A minibinder against a DNA alkylation repair protein

The target was a DNA alkylation repair protein from the Terrabacteria group, possibly a single domain of it. The site was a mostly helical surface with nonpolar and charged side chains, and the binder had 90 residues. All structures and binding effects described here, however plausible, were computed and not measured.

Target sequence: MPYIVGGYLFDKPRDVLYDLARSQNLWERRTAIVSTAYFIKQGDVADTFTIAEMLLNDDHDLIHKALGGWLREAGKKDQQELLRFLDLHAATMPRTALRYAIEHLDKAQRDHYRGMKQAM

Starting binder: SLKREARRLVRQLKKEFSKDTILAFLMVIVVTLIRAGARGEEPTERIKMLLHMAKAIVDLLGDPRAQEMYDELQKKIKGTKLEKVIQKIN

Structure prediction before any mutation:
């Protein structure tokens, strides 16, 4: 393959991707995390977790589902980074996102993170 | 050719990713191109490849949402250095 799609789509420092994550437009914010799928496939999960942190306080259910699904996919590639993310955020993150993110963890781990809920 | 390579890459993306995910890739491409055009950037090989990728996604995905994004791209790069390039690709 003479050209790598990621090299053409996502410049360092990946300004477009992160600007989308900060957008007032719901679909642009969702696009930011969904598009990291390309890098997850290559084993690079860093942008997924960084953008996930940016989206933790988003109020839209579509964002919560995308957040959880992509955390799950990134965790399949790097479970230790997923566990570190959950240690920091499981207590406060949206419950739908948490449920999706932990789907492939073992029962004890799922029970642990599901039981982490901070009083408002 | 860039056209042939872009179509090959899009066919590979269709094997690996959902339609919804490919539309997300297209949005990133479109925003990148609109910004490049607005900055007056020359149509480098990178820019030409992105234009070919956008066209290939539209042609091969068969989704009207991709066509809508491509139509917006064409409107937003009118008068920029990218206009003639996208017209030749069409």
């Amino acid at each position: 393959m003479p050209y790598i799609v990621g090299g053409y789509l996502f410049d360092k420092p990946r300004d477009v991707l992160y600007d989308l994550a900060r957008s007032q437009n719901l679909w642009e914010r969702r696009t930011a995390i969904v598009s990291t799928a390309y890098f997850i496939k290559q084993g690079d999960v860093a942008d997924t977790f960084t953008i996930a942190e940016m989206l933790l306080n988003d109020d839209h259910d579509l964002i919560h589902k995308a957040l959880g699904g992509w955390l799950r996919e990134a965790g399949k590639k790097d479970q230790q980074e997923l566990l570190r993310f959950l240690d920091l955020h499981a207590a406060t993150m949206p419950r739908t996102a948490l449920r999706y993110a932990i789907e492939h963890l073992d029962k004890a781990q799922r029970d642990h993170y599901r039981g982490m809920k901070q009083a408002m | 050719s860039l056209k042939r390579e872009a179509r090959r890459l899009v066919r590979q993306l269709k094997k690996e990713f959902s339609k919804d995910t490919i539309l997300a890739f297209l949005m990133v491409i479109v925003v990148t191109l609109i910004r490049a055009g607005a900055r007056g950037e020359e149509p480098t090989e990178r820019i030409k490849m992105l234009l070919h990728m956008a066209k290939a996604i539209v042609d091969l995905l068969g989704d009207p949402r991709a066509q809508e994004m491509y139509d917006e791209l064409q409107k937003k790069i009118k008068g920029t250095k990218l206009e003639k390039v996208i017209q030749k690709i069409n």

The binder's second helix lay across target L9, F10, V16, T31, V34 and Y38, with salt bridges to target D19 and R30. Its third helix met target Y8. Each variant made one binder substitution in the current lead, initially the starting design.

Q87K altered a residue in the fifth helix that had no lasting contact with the target. In the model, it appeared to enhance binding, and it became the current lead. The lysine made no lasting contact either, so the interface did not explain the gain.

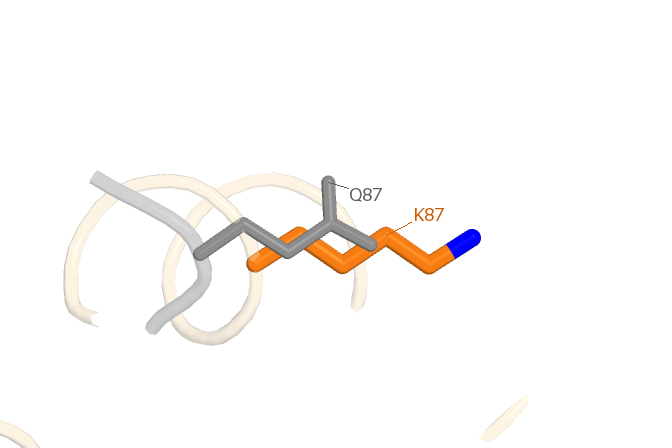
Q87K, with no target residue near enough to draw; close-ups show the old side chain in gray, the new one in orange and target residues in blue. Only one of the repeated predictions is pictured each time, with dashes for its possible hydrogen bonds; some don't hold up in repeat predictions, and the text doesn't count them.

F25V changed a second-helix ring that rested against target L9, F10, S35 and Y38. For the complex, this was predicted to be a strongly affinity-reducing change. The valine only grazed target L9, and was probably too short to fill the space between these residues.

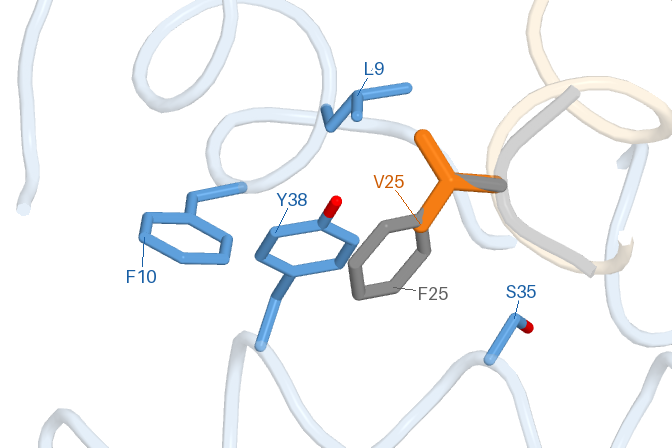
F25V with target L9, F10, S35 and Y38.

F17L replaced a loop residue that lay against target A37, Y38 and K41. The predicted result was a large setback. The leucine found no stable contact, the binder shifted, and binder L9 and L13 lost contacts with target V5 and Y8. The flat phenyl ring may have helped seat this end of the binder.

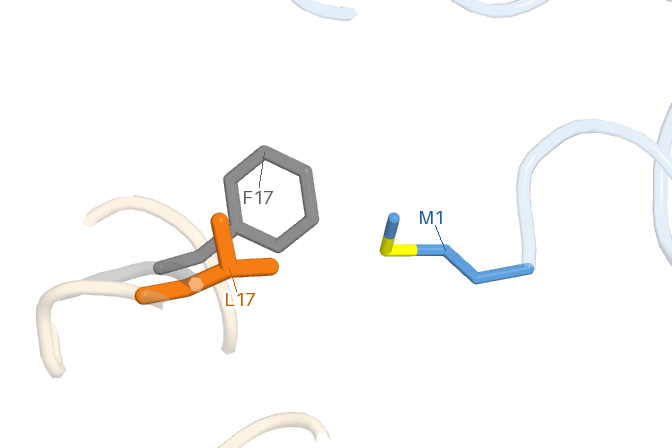
F17L with target M1, the old binder overlaid on the new pose.

Next came I29K, at a second-helix position touching target L9. It was expected to worsen binding greatly. The variant could not be placed reliably on the target, plausibly because a charged side chain was a poor partner for leucine.

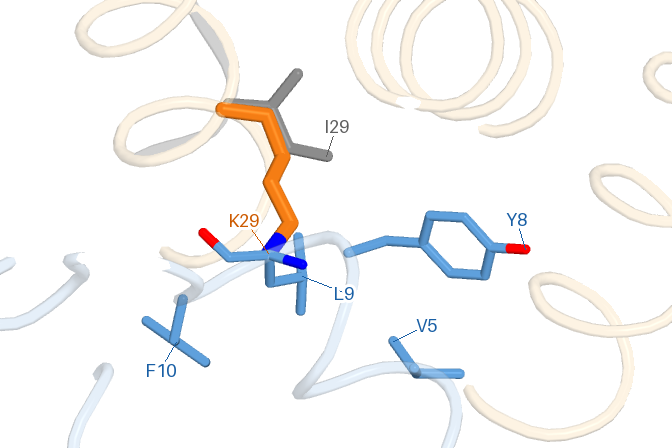
I29K overlaid on the earlier pose, with target V5, Y8, L9 and F10.

F17Y added a hydroxyl to the ring beside target A37, Y38 and K41. Swapped into the current lead, it severely impaired predicted binding. The binder shifted, leaving the tyrosine without a lasting partner. Binder R35 gained contact with target V16 and binder R46 with target Y8, but the first helix lost its hold on target V5 and Y8. The position may have suited a purely nonpolar ring.

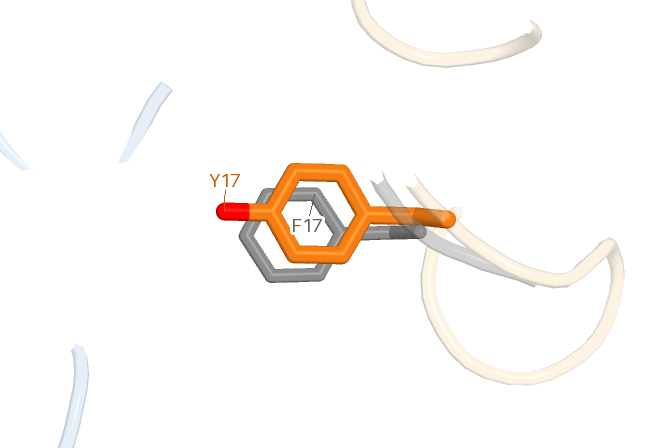
F17Y, the old binder overlaid on the new pose, with no target residue near enough to draw.

R35K changed the second-helix arginine that formed a salt bridge with target D19. The resulting binder was predicted to be much looser than the current lead. No dependable arrangement of the complex emerged. Lysine kept the charge, which suggested that arginine's reach or its broad hydrogen-bonding group also mattered.

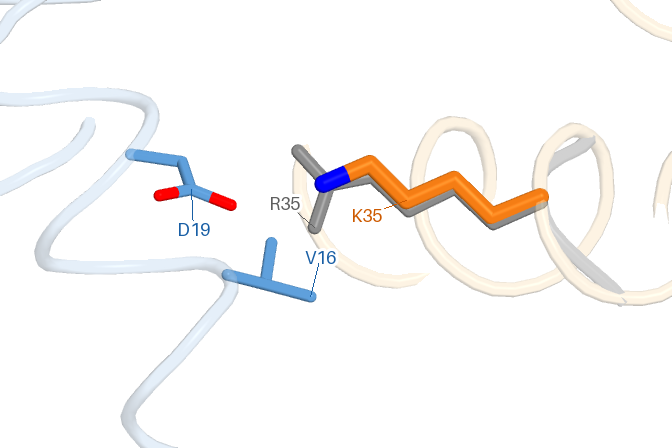
R35K overlaid on the earlier pose, with target V16 and D19.

D20S replaced the aspartate, early in the second helix, that paired with target R30. As modeled, it appeared to weaken binding greatly. The binder's placement became uncertain, probably because neutral serine could not supply the salt bridge.

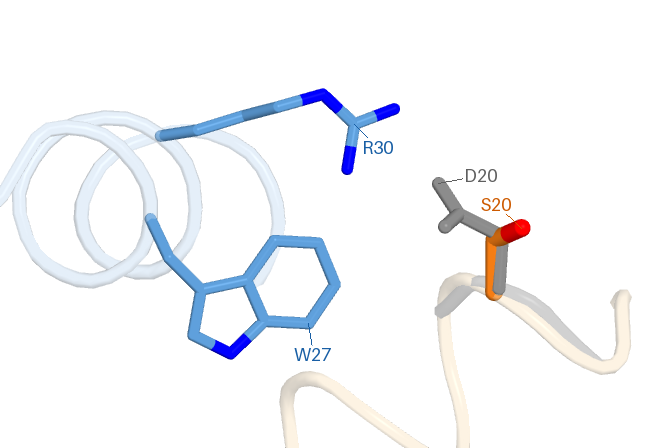
D20S overlaid on the earlier pose, with target W27 and R30.

E16R reversed the charge of a first-helix residue touching target P2 and K41. This was a sharply affinity-reducing change in the prediction. No trustworthy complex was obtained. Repulsion between the new arginine and target K41 was one possible cause.

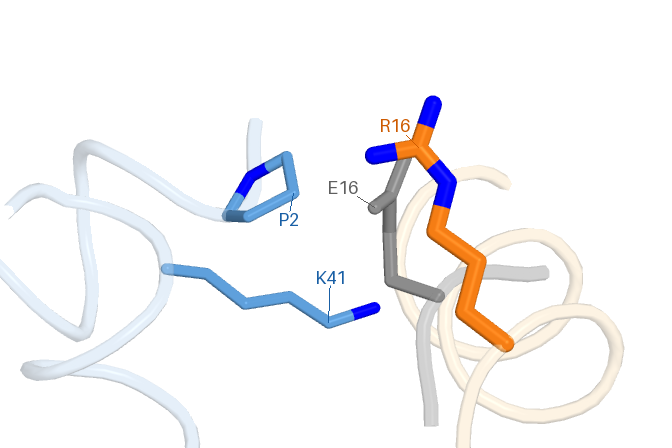
E16R with target P2 and K41.

R35S put a small, neutral residue in place of the arginine paired with target D19. The computed outcome was a major setback. As with lysine, the binding mode was unresolved. Serine offered neither charge nor reach, consistent with a need for arginine here.

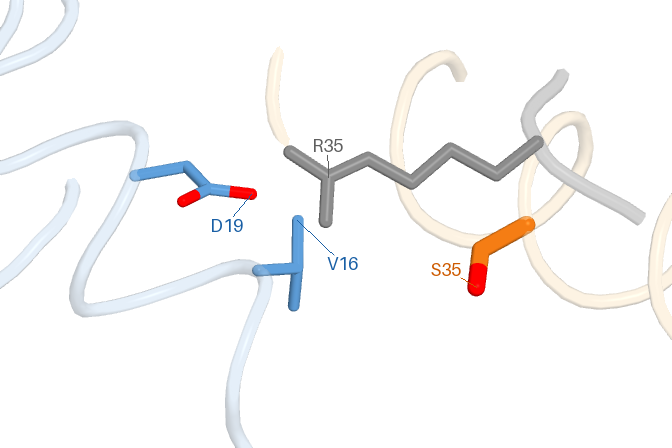
R35S with target V16 and D19.

V28I added one carbon to a second-helix residue that sat against target F10. It was predicted to make binding much worse. The isoleucine met target V5, V16, L20 and T31 instead, in a shifted complex where binder L9, L13 and F25 each lost a contact. The extra bulk seemed to gain local contacts at the expense of the overall fit.

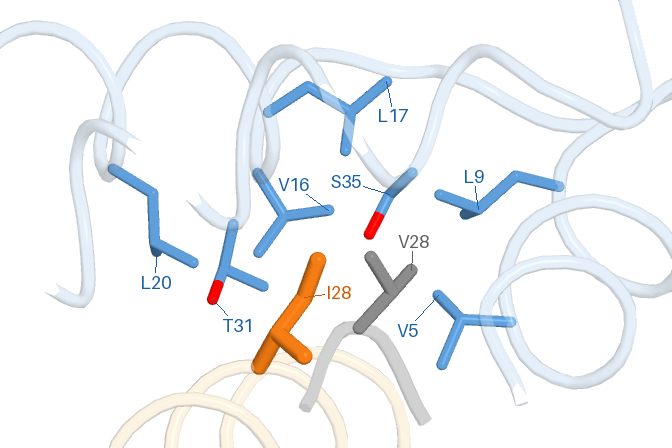
V28I with target V5, L9, V16, L17, L20, T31 and S35.

E41A removed a charge from a binder loop residue with no persistent target contact. Introduced into the current lead, it boosted predicted binding and was carried forward alongside Q87K. The alanine also stayed clear of the target, but binder R46 gained packing against target Y8. Any benefit was probably indirect, perhaps through freeing that nearby arginine.

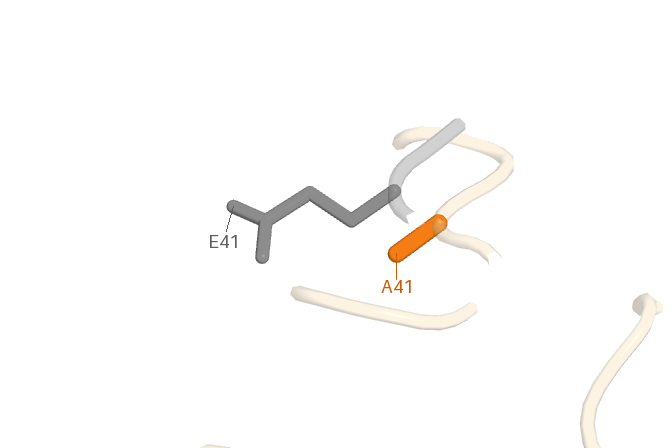
E41A, with no target residue near enough to draw.

F17Y was then tried with E41A present, the phenylalanine still meeting target A37, Y38 and K41. This binder was expected to be far looser than the current lead. The tyrosine kept those contacts this time, while binder R46 traded its hydrogen bond to the target Y8 backbone for a salt bridge with target D11. The contacts did not readily explain so large a loss, though the hydroxyl was disfavored in both backgrounds.

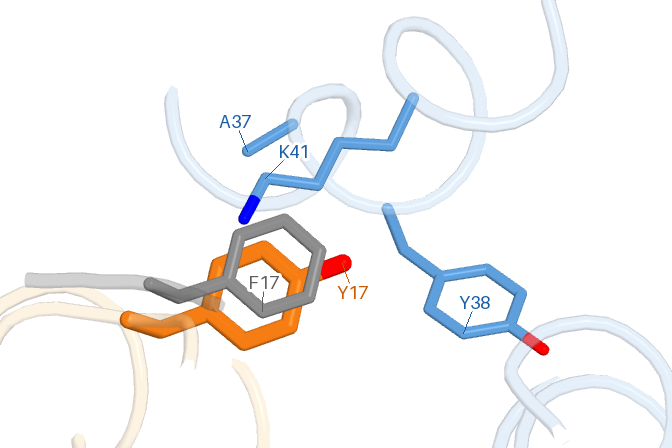
F17Y with target A37, Y38 and K41.

R46L replaced a third-helix arginine that hydrogen-bonded to the backbone of target Y8 and lay against target Y8 and D11. The model indicated greatly impaired binding. It gave no reliable position for the binder. Leucine's side chain could not donate the hydrogen bond, which was a likely factor.

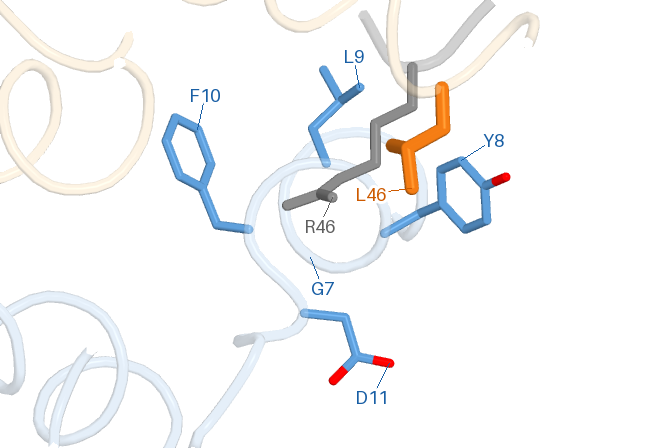
R46L with target G7, Y8, L9, F10 and D11.

R46T put a short polar residue at the same position, by target Y8 and D11. Its computed effect was a large reduction in affinity. Threonine still touched target Y8 but lost the hydrogen bond and the contact with target D11, and binder L9, L13 and F25 lost contacts too. Together with R46L, this suggested that the position needed a long hydrogen-bond donor.

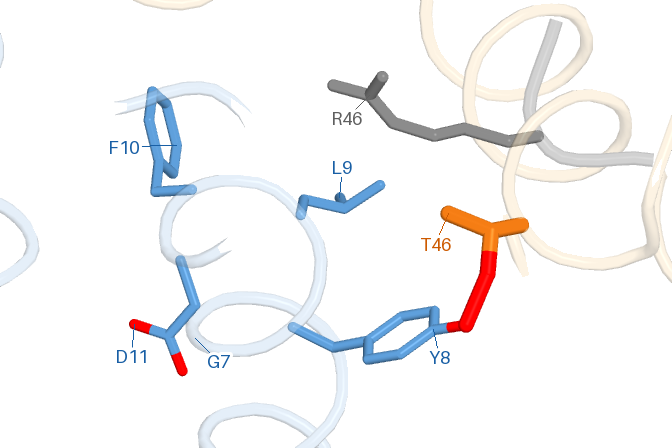
R46T with target G7, Y8, L9, F10 and D11.

L13Y enlarged a first-helix residue that leaned on target V5. The prediction amounted to a serious setback. The tyrosine only brushed target I4, while binder L9 lost target Y8 and binder F17 lost target Y38. The ring was probably too bulky to sit where leucine had, disturbing its neighbors.

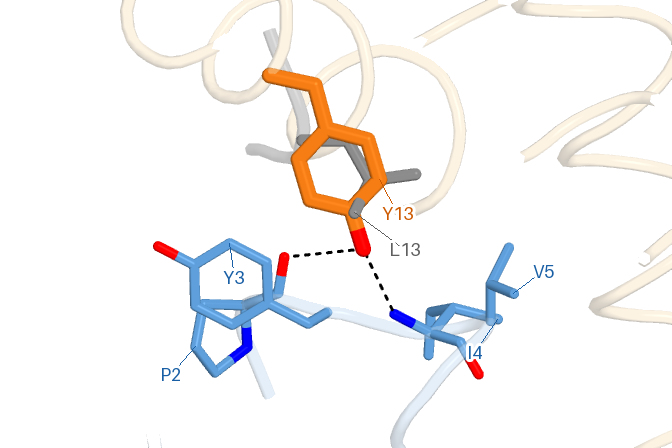
L13Y with target P2, Y3, I4 and V5.

T32K lengthened a second-helix residue that only skimmed target L9 and V16. In the calculation, it worsened binding greatly. The lysine kept those faint contacts and brushed target D11 without forming a salt bridge. An unpaired charge near nonpolar residues may have been costly, but the contacts changed too little to be sure.

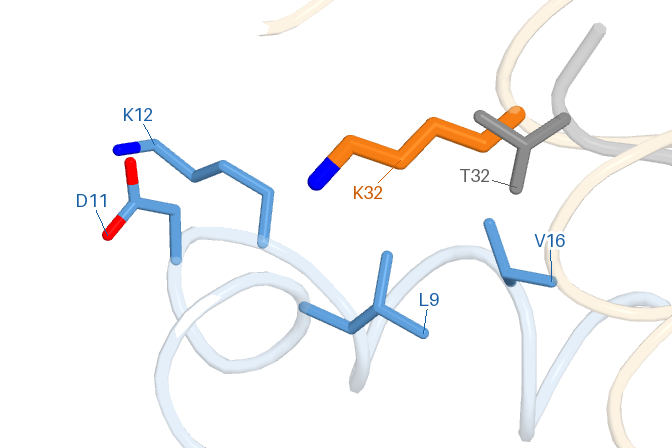
T32K with target L9, D11, K12 and V16.

A24T enlarged a small second-helix residue facing target T31 and V34. Placed in the current lead, it was predicted to impair binding heavily. Threonine added target S35, and binder F25 and R46 gained contacts, but binder T21 lost target V34 and binder M27 lost target E28. The branched side chain may have crowded a closely fitted stretch of helix.

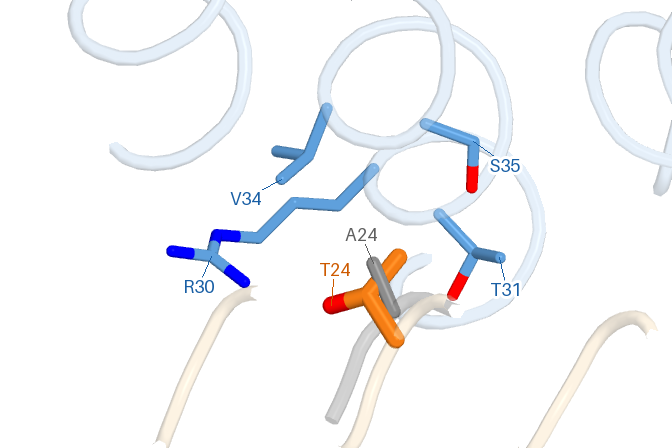
A24T with target R30, T31, V34 and S35.

D20Y substituted an aromatic ring for the aspartate bridged to target R30. The result was a much looser binder than the current lead, according to the model. The binder adopted a different orientation, with the tyrosine against target D19 and L20. As with D20S, losing the charge pair probably removed an anchor.

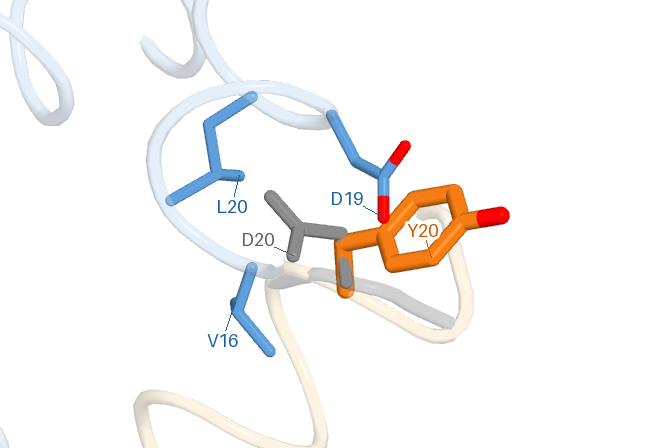
D20Y with target V16, D19 and L20, the old binder overlaid on the new pose.

The best design overall carried Q87K and E41A, neither in steady contact with the target. It was predicted to bind far better than the starting design, with a confidently modeled interface.

Final binder: SLKREARRLVRQLKKEFSKDTILAFLMVIVVTLIRAGARGAEPTERIKMLLHMAKAIVDLLGDPRAQEMYDELQKKIKGTKLEKVIKKIN

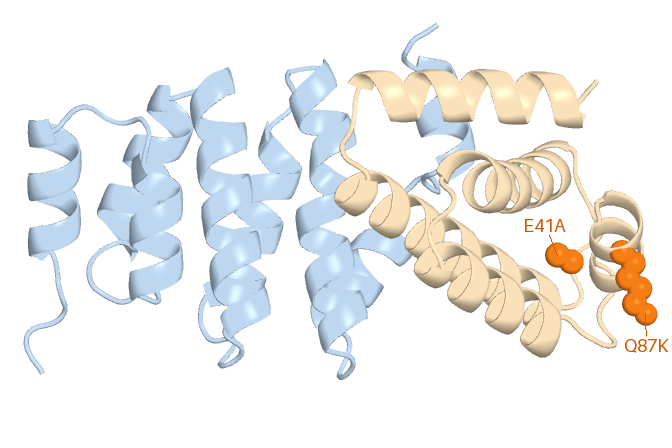
The final complex, with the target in pale blue, the binder in pale orange and the side chains changed by Q87K and E41A as orange spheres.

The predictions favored a closely fitted nonpolar center. Binder F25 supplied a large ring against target L9, S35 and Y38, and binder F17 a ring without a hydroxyl against target A37, Y38 and K41. Binder I29 provided a nonpolar partner for target L9, while binder L13, A24 and V28 fared better than the bulkier residues tried. Binder L9, T21, M27, V31, M49 and L50 also made contact but were not varied.

Around that center, the predictions favored aspartate at binder position 20 for target R30, arginine at 35 for target D19, and arginine at 46 for the backbone of target Y8. They argued against shortening those arginines, removing the aspartate's charge, or adding positive charge at binder positions 16, 29 or 32. The predicted gains came from leaving the contact residues intact and changing positions outside the interface.